Editing a minibinder against the endonuclease YncB

The starting design is a helical minibinder of 63 residues, and the model finds no convincing place for it on its target, the thermonuclease-family endonuclease YncB. None of these binders has been made or tested; their structures and binding effects are all predictions.

Target sequence: MIDGDTIEIHGRRIRLWGIDAPESAQLCRNDDSNLYQCGRAAATALAGLLWAIKRPVQCTSVDRDQYGRTVATCQLGTPGPDIGQWLVANGHALDWPQYSKGKYENAQHGAEKANRGIWAGSFVEPWQYRACVKAGGRPAACSDDSDGRR

Starting binder: SNNERTLRMYRLLGKLPPLMKKAAGDGEAVERIRRQFKKALERRDEKRMRRVYRIYKRRFMGQ

Folding the sequences together gives this model.
Amino acid sequence: MIDGDTIEIHGRRIRLWGIDAPESAQLCRNDDSNLYQCGRAAATALAGLLWAIKRPVQCTSVDRDQYGRTVATCQLGTPGPDIGQWLVANGHALDWPQYSKGKYENAQHGAEKANRGIWAGSFVEPWQYRACVKAGGRPAACSDDSDGRR
Amino acid sequence: SNNERTLRMYRLLGKLPPLMKKAAGDGEAVERIRRQFKKALERRDEKRMRRVYRIYKRRFMGQ
Repeated sequence: MIDGDTIEIHGRRIRLWGIDAPESAQLCRNDDSNLYQCGRAAATALAGLLWAIKRPVQCTSVDRDQYGRTVATCQLGTPGPDIGQWLVANGHALDWPQYSKGKYENAQHGAEKANRGIWAGSFVEPWQYRACVKAGGRPAACSDDSDGRR
Repeated sequence: SNNERTLRMYRLLGKLPPLMKKAAGDGEAVERIRRQFKKALERRDEKRMRRVYRIYKRRFMGQ
């Protein structure tokens, strides 16, 4: 299964390093506050990029995560765009500074300032969504960002 | 700077999938757009990428 921060190459799953995308079942609010499937939107955007360019994906392994997935930085061709940076720059994922040490911070600021992707509306951070689901919450409830809003 | 150009190119690249969807019925155009974007990425040629996008945006998206 591919989501917005995981790709599959030759049957192997690769987790994109340094970013965090909405989960596949996660919802966000668009600019008119209506819910949409932002996790699916992020995955669709990544699939669309890969289809549109059709260049070899080049990954450099950095680690393995607790689920056994390879964690890597990946680029689309050599030379080519850093896929993680592209996702963040277009508002499909967040910089994850714990791991990236701010590598995608400027791309994120640009996406936020331009209201791209998830920044066009509001959302629960993916790590908060995951904690809610792990505690037994349903995707719609765990996507609810009404806390702290006016 | 090189960082600013990279981010601008990534934004142009983010506009490519909707363009390609609109162009999908014209296979020759799809391949031409893909080739030109690949070449622009390879050479970090923002001007070429922007020019290609504008030409085909006008043709397939009416602007």

Each step edits the baseline, meaning the best binder so far, and is compared with it.

Step 1. Neither N3 in binder helix 1 nor E42 in helix 2 has a defined partner. What does N3E+E42D do?

Prediction: Predicted affinity is far higher, and this becomes the baseline. The binder now docks, with E3 hydrogen-bonding to target N106 and D42 forming a salt bridge with target R55. A polar anchor on each helix may fix its orientation, though neither edit can be credited alone.

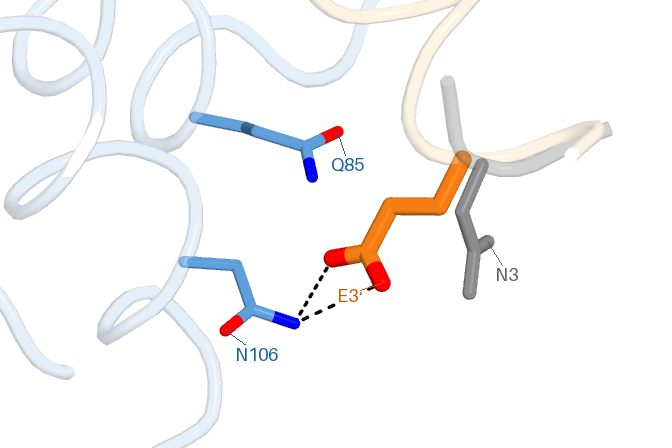
N3E near target Q85 and N106, with the old side chain gray, the new one orange and target residues blue. Dashes in these pictures mark polar contacts in a single prediction; the text counts only contacts that most of the models share.

Step 2. E3 bonds to target N106, and L16 in helix 1 rests against target A52 and I53. How does E3D+L16M fare?

Prediction: It comes out behind and is dropped. D3 has no steady contact and M16 only grazes target A52, although binder K38 gains a hydrogen bond to the backbone of target K54. Aspartate may be too short, or methionine may fit less snugly.

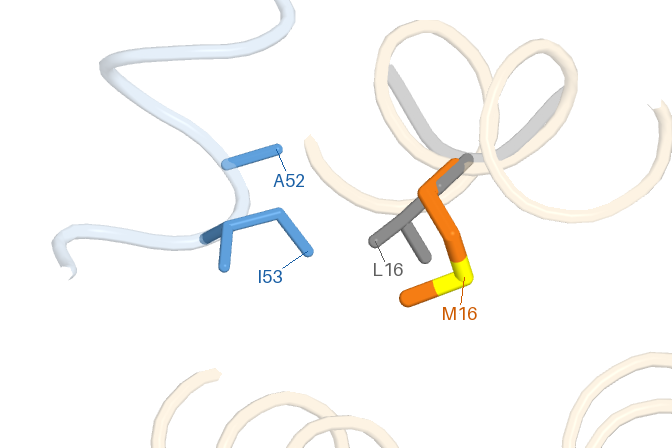
L16M beside target A52 and I53.

Step 3. L13 in helix 1 nestles among target L49, I53, P81 and W86. K38 in helix 2 touches and hydrogen-bonds to target I53 and R55. What about E3Y+L13F+K38V, which also replaces the partner of target N106?

Prediction: It underperforms badly in silico, and the baseline stays. No reliable placement remains, perhaps because phenylalanine crowds the hydrophobic patch or the other edits remove hydrogen bonds.

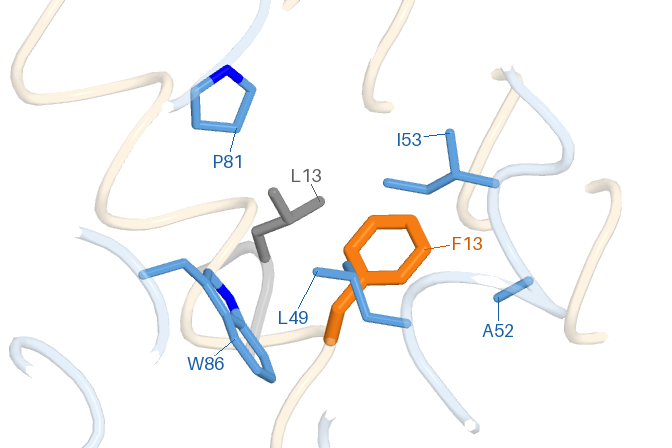
L13F among target L49, I53, P81 and W86.

Step 4. L7 in helix 1 lies against target Q85, N106 and A107. Does L7Q suit these neighbors?

Prediction: The variant is far less likely to bind, by the model, and is discarded. This edit alone unsettles the complex, possibly because glutamine's longer reach puts its amide in an awkward spot.

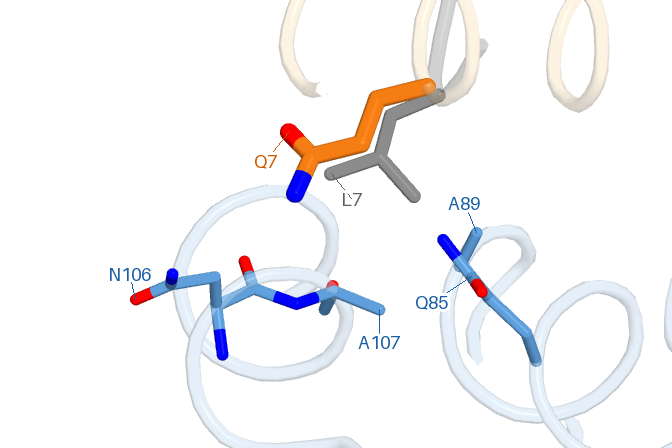
L7Q near target Q85, N106 and A107.

Step 5. G14 in helix 1 skims target W86 and N90, and L16 touches target A52 and I53. R34 in helix 2 hydrogen-bonds to the target backbone at W51 and A52. What follows from G14M+L16V+R34K?

Prediction: It scores far below the baseline and has no settled position. Added bulk at 14, reduced reach at 16 or lysine's fewer hydrogen-bond donors could each be responsible.

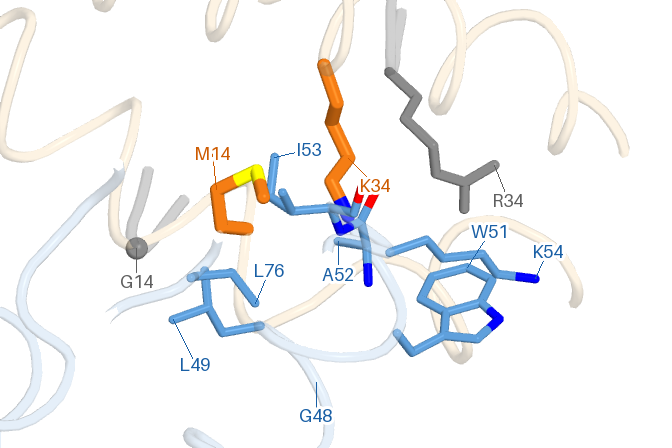
R34K and G14M laid onto the baseline pose, with target W51, A52, I53 and K54.

Step 6. E3 meets target N106, L13 fills the patch around target W86, and P17 in helix 1 sits on target G48. How does E3S+L13A+P17K compare?

Prediction: Predicted affinity is much lower, so nothing is kept. Docking becomes uncertain. Alanine may leave the patch underfilled, though the other edits could matter as much.

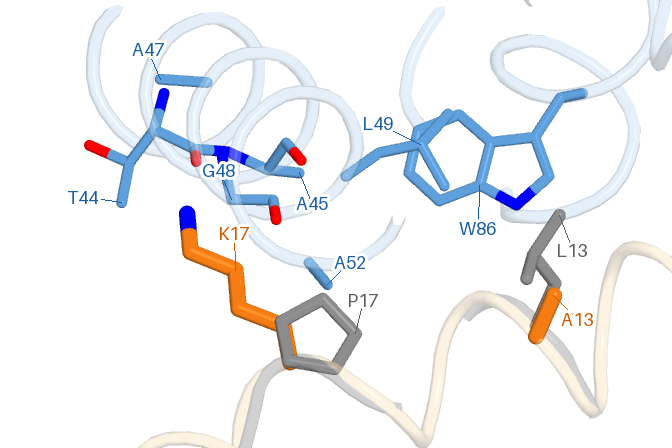
L13A and P17K laid onto the baseline pose, with target G48, L49, A52 and W86.

Step 7. L16 covers target A52 and I53. What if L16Y puts an aromatic ring there?

Prediction: The design falls far behind and is set aside. The model cannot place it, which suggests that tyrosine is too bulky for this spot.

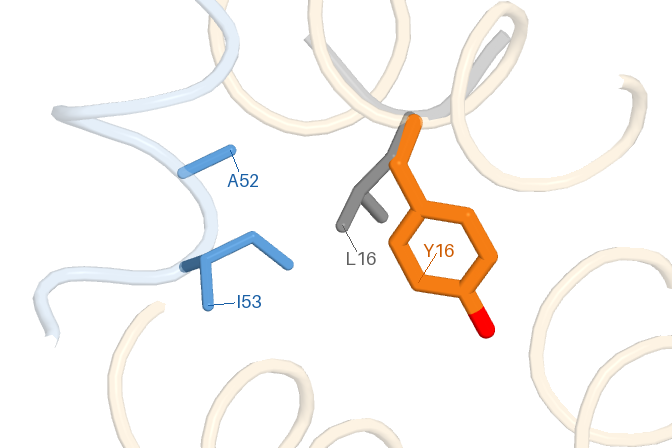
L16Y beside target A52 and I53.

Step 8. L13 occupies the target's hydrophobic patch, while K38 lies along target I53 and R55. What does L13K+K38R bring?

Prediction: It scores far below the baseline, with no dependable pose. Burying a charge at 13 is a likely cost, and arginine at 38 keeps a positive charge near target R55.

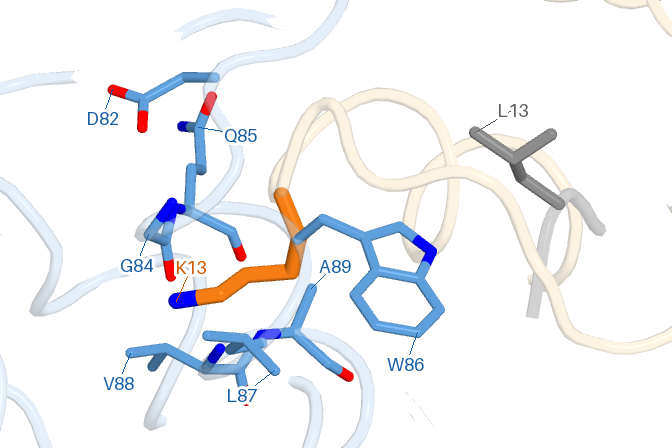
L13K laid onto the baseline pose, with target D82, Q85, W86 and A89.

Step 9. L7 touches target Q85, N106 and A107, and R11 in helix 1 presses against the like-charged target R116. Where does L7P+R11E land?

Prediction: It lands far behind, and both edits are dropped. The binder loses its defined position. Proline may distort the helix enough to outweigh any attraction between E11 and target R116.

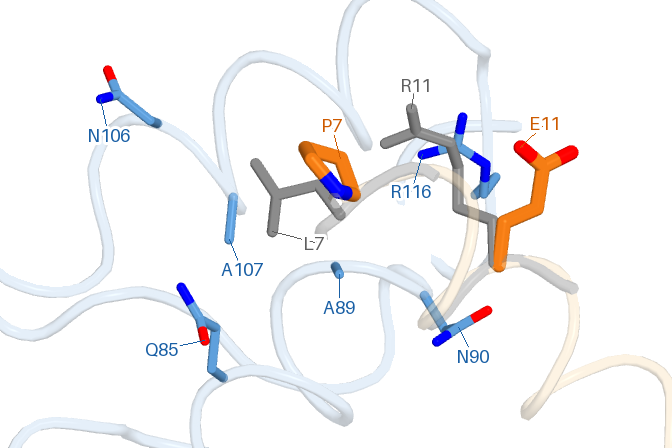
L7P and R11E laid onto the baseline pose, with target Q85, N106, A107 and R116.

Step 10. Y10 in helix 1 lies against target P81, Q85 and W86, hydrogen-bonding to target Q85 and the D82 backbone. Farther along, K21 brushes target W51, while D42 pairs with target R55. What comes of Y10F+K21L+D42N?

Prediction: Binding is much less likely, by the model, and the baseline holds. No clear complex forms. The edits remove both a hydroxyl and the salt bridge's negative charge, and this step cannot separate their effects.

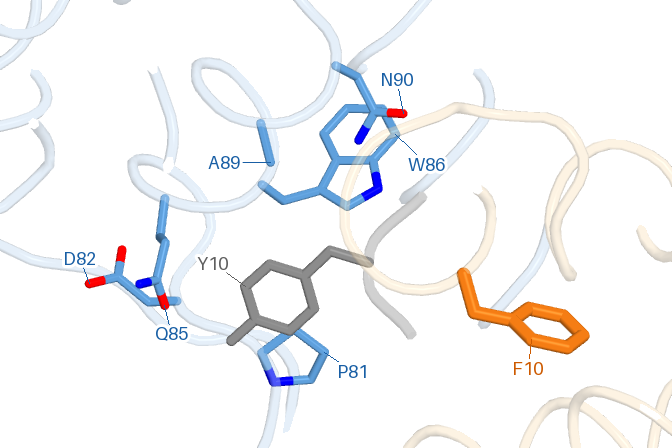
Y10F laid onto the baseline pose, with target P81, D82, Q85 and W86.

Step 11. L7 rests by target Q85 and A107, and G14 lightly meets target W86 and N90. How does L7I+G14V perform?

Prediction: It heavily underperforms the baseline in silico and finds no consistent seat. Both new side chains branch close to the backbone, which may strain the helix or crowd the target.

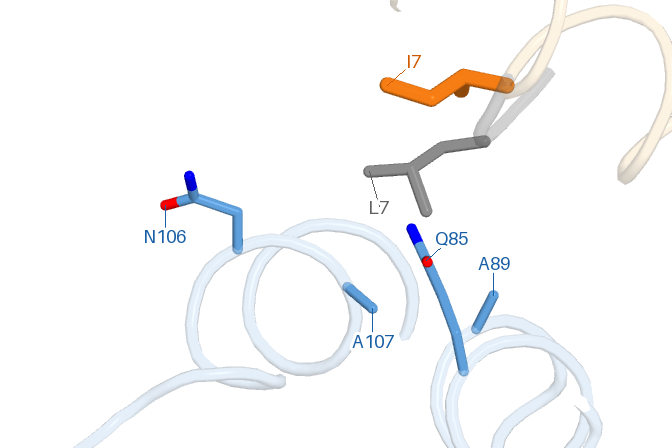
L7I near target Q85, A89, N106 and A107.

Step 12. M20 in helix 1 leans on target W51 and A52. Does M20L make a difference?

Prediction: It comes out ahead and becomes the baseline. L20 keeps both partners, perhaps with less flexibility to give up on binding. Elsewhere, P17 gains target A52 and K38 nears the positive charge of target R55, while L13, L16 and R34 lose contacts with target P81, I53 and W51 respectively. These shifts do not clearly explain the gain.

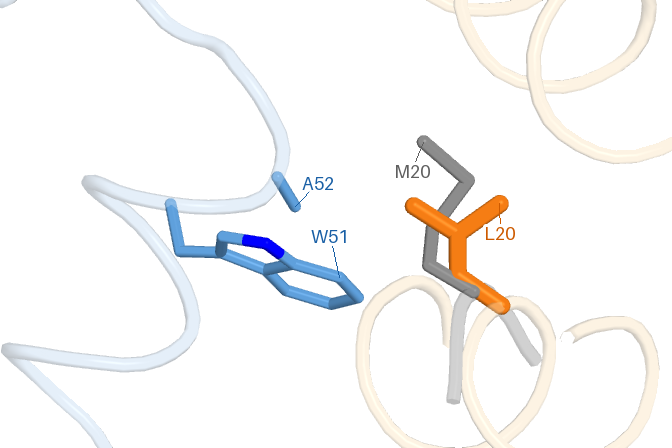
M20L against target W51 and A52.

Step 13. Y10 contacts target P81, Q85, W86 and A89, R34 bonds to the backbone of target A52, and D42 pairs with target R55. What happens with Y10Q+R34K+D42M?

Prediction: Predicted affinity is sharply lower, and the edits are discarded. The pose is unresolved, plausibly because the aromatic ring, arginine's bonding group and the salt bridge disappear together.

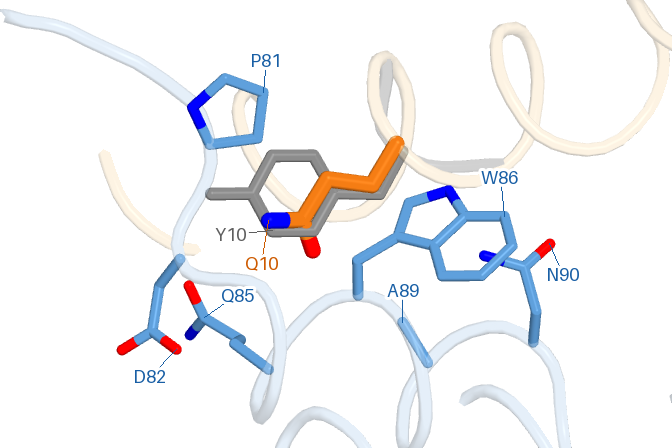
Y10Q laid onto the baseline pose, with target P81, Q85, W86 and A89.

Step 14. L13 now touches target W86, and R34 lies by target A52 and K54. How about L13V+R34Y?

Prediction: The pair scores far below the baseline, without a credible docking. Valine may fall short of the patch, or tyrosine may fail to replace arginine's hydrogen bond.

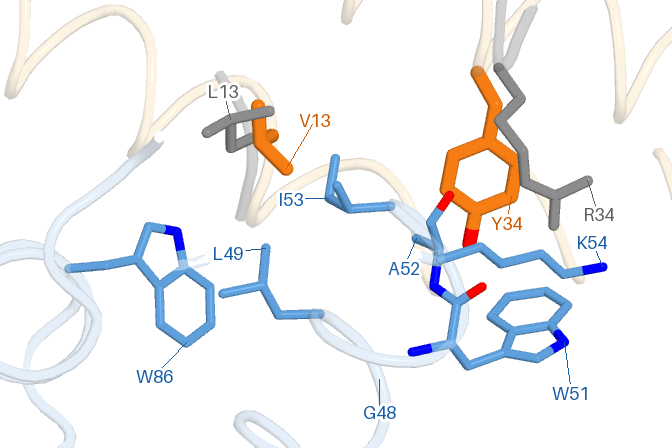
R34Y and L13V laid onto the baseline pose, with target A52, K54 and W86.

Step 15. E3 bonds to target N106, L20 covers target W51 and A52, and R34 bonds to the target backbone. What is the effect of E3G+L20A+R34K?

Prediction: By the model, it is far less likely to bind, so the baseline remains. Its placement is uncertain, perhaps because two contacting side chains are cut back. R34K has now accompanied three large losses, but never alone.

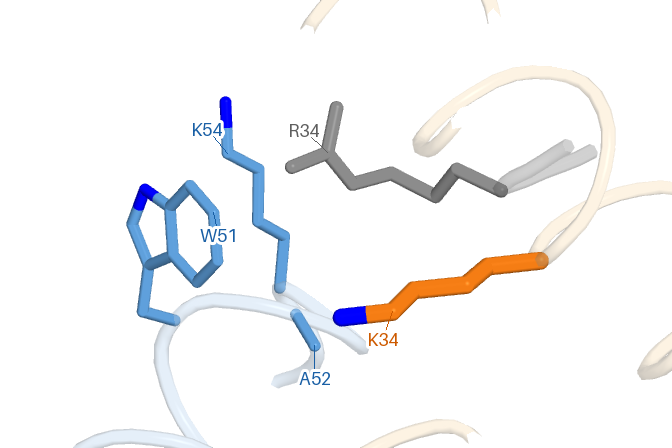
R34K laid onto the baseline pose, with target W51, A52 and K54.

Step 16. L20 touches target W51 and A52, while K38 bonds to the backbone of target I53 close to target R55. How does L20I+K38E turn out?

Prediction: It finishes far behind and is dropped, although it still docks. I20 and P17 lose target A52, while L16 regains target I53. E38 touches target I53 and R55 but forms neither the hydrogen bond nor a salt bridge. Poorer packing around target A52 may contribute.

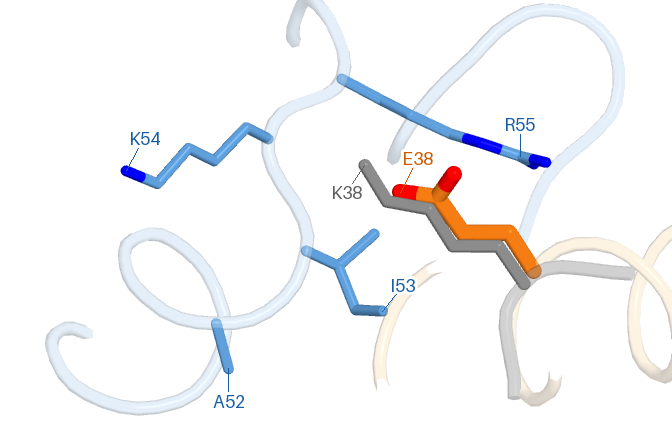
K38E near target I53, K54 and R55.

Step 17. Y10 hydrogen-bonds to the backbone of target D82, and R11 faces target R116. What does Y10F+R11D change?

Prediction: It scores about level with the baseline, which stays. F10 keeps the ring contacts but loses that bond, and D11 forms a salt bridge with target R116. The effects may cancel, or both may be small.

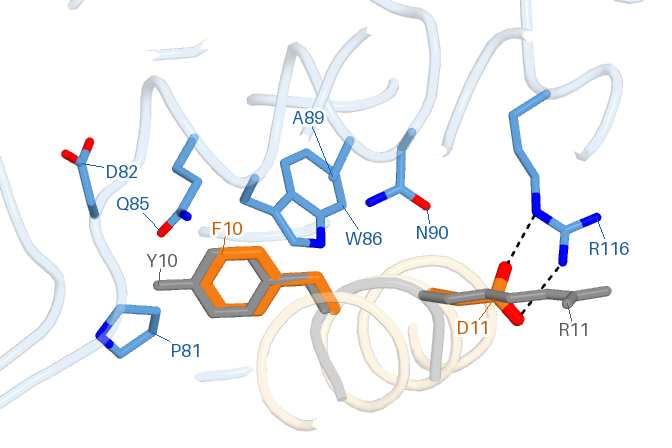
Y10F and R11D with target D82, W86 and R116.

Step 18. K38 still bonds to the backbone of target I53, next to the positive target R55. What about K38N alone?

Prediction: Predicted affinity is higher, and the edit joins the baseline. N38 keeps the backbone bond and adds a hydrogen bond to target R55, so exchanging repulsion for bonding probably helps. Y10 also regains its bond to target Q85, and L13 and R34 regain target P81 and I53 respectively.

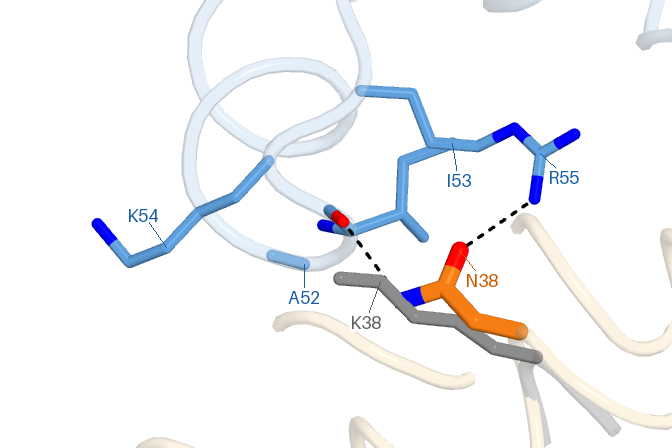
K38N near target I53, K54 and R55.

Step 19. L7 touches target Q85 and A107, R11 sits near target R116, and N38 bonds to target I53 and R55. How does L7N+R11V+N38M fare?

Prediction: It outperforms the baseline in silico and replaces it. N7 hydrogen-bonds to target Q85, V11 meets target R116 without repulsion, and M38 lies across target I53 and R55. L13 gains target I53 as R34 loses it, and Y10 gives up its bond to target Q85 and its contact with target A89. Charge relief and new packing may both help, but no edit is isolated.

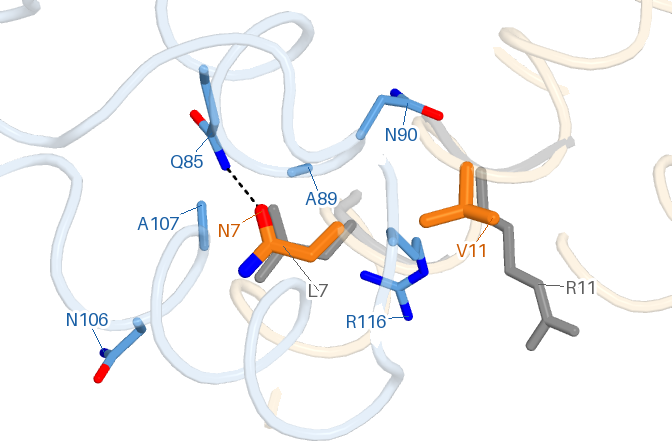
L7N and R11V with target Q85, A107 and R116.

The best design overall is the one from step 19, which carries N3E+L7N+R11V+M20L+K38M+E42D. Its interface is modelled with confidence, and its predicted affinity is far higher than that of the starting design.

Final binder: SNEERTNRMYVLLGKLPPLLKKAAGDGEAVERIRRQFMKALDRRDEKRMRRVYRIYKRRFMGQ

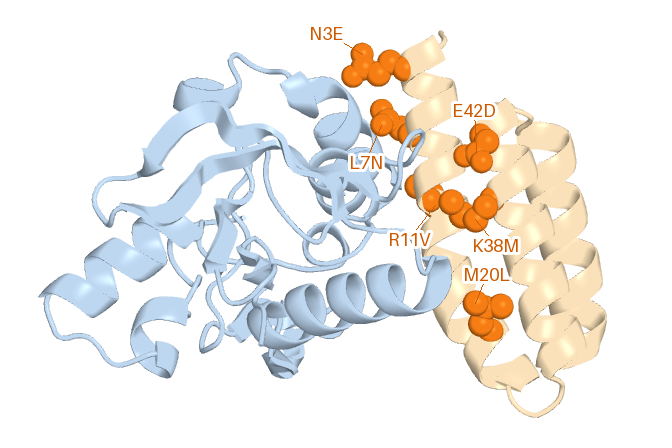
The final complex, with the target pale blue, the binder pale orange and side chains that differ from the start as orange spheres.

What does YncB want from a binder? The predictions favor a hydrophobic stripe on helix 1: an aromatic ring at 10 and leucine at 13 against target P81 and W86, then L16, P17 and L20 over target G48, W51 and A52. The hydroxyl at 10 appears dispensable, at least alongside D11.

Around that stripe, they favor glutamate at 3 for target N106 and, as a set, asparagine at 7 for target Q85, valine at 11 for target R116 and methionine at 38 for target I53 and R55. Neutral asparagine at 38 also comes out ahead of lysine. On helix 2, the best design keeps R34 bonded to the backbone of target A52, L41 against target P81 and D42 paired with target R55.

The predictions argue most clearly against glutamine at 7 and tyrosine at 16. Replacing L13, G14, R34 or D42 also looks risky, although that evidence comes only from combined edits.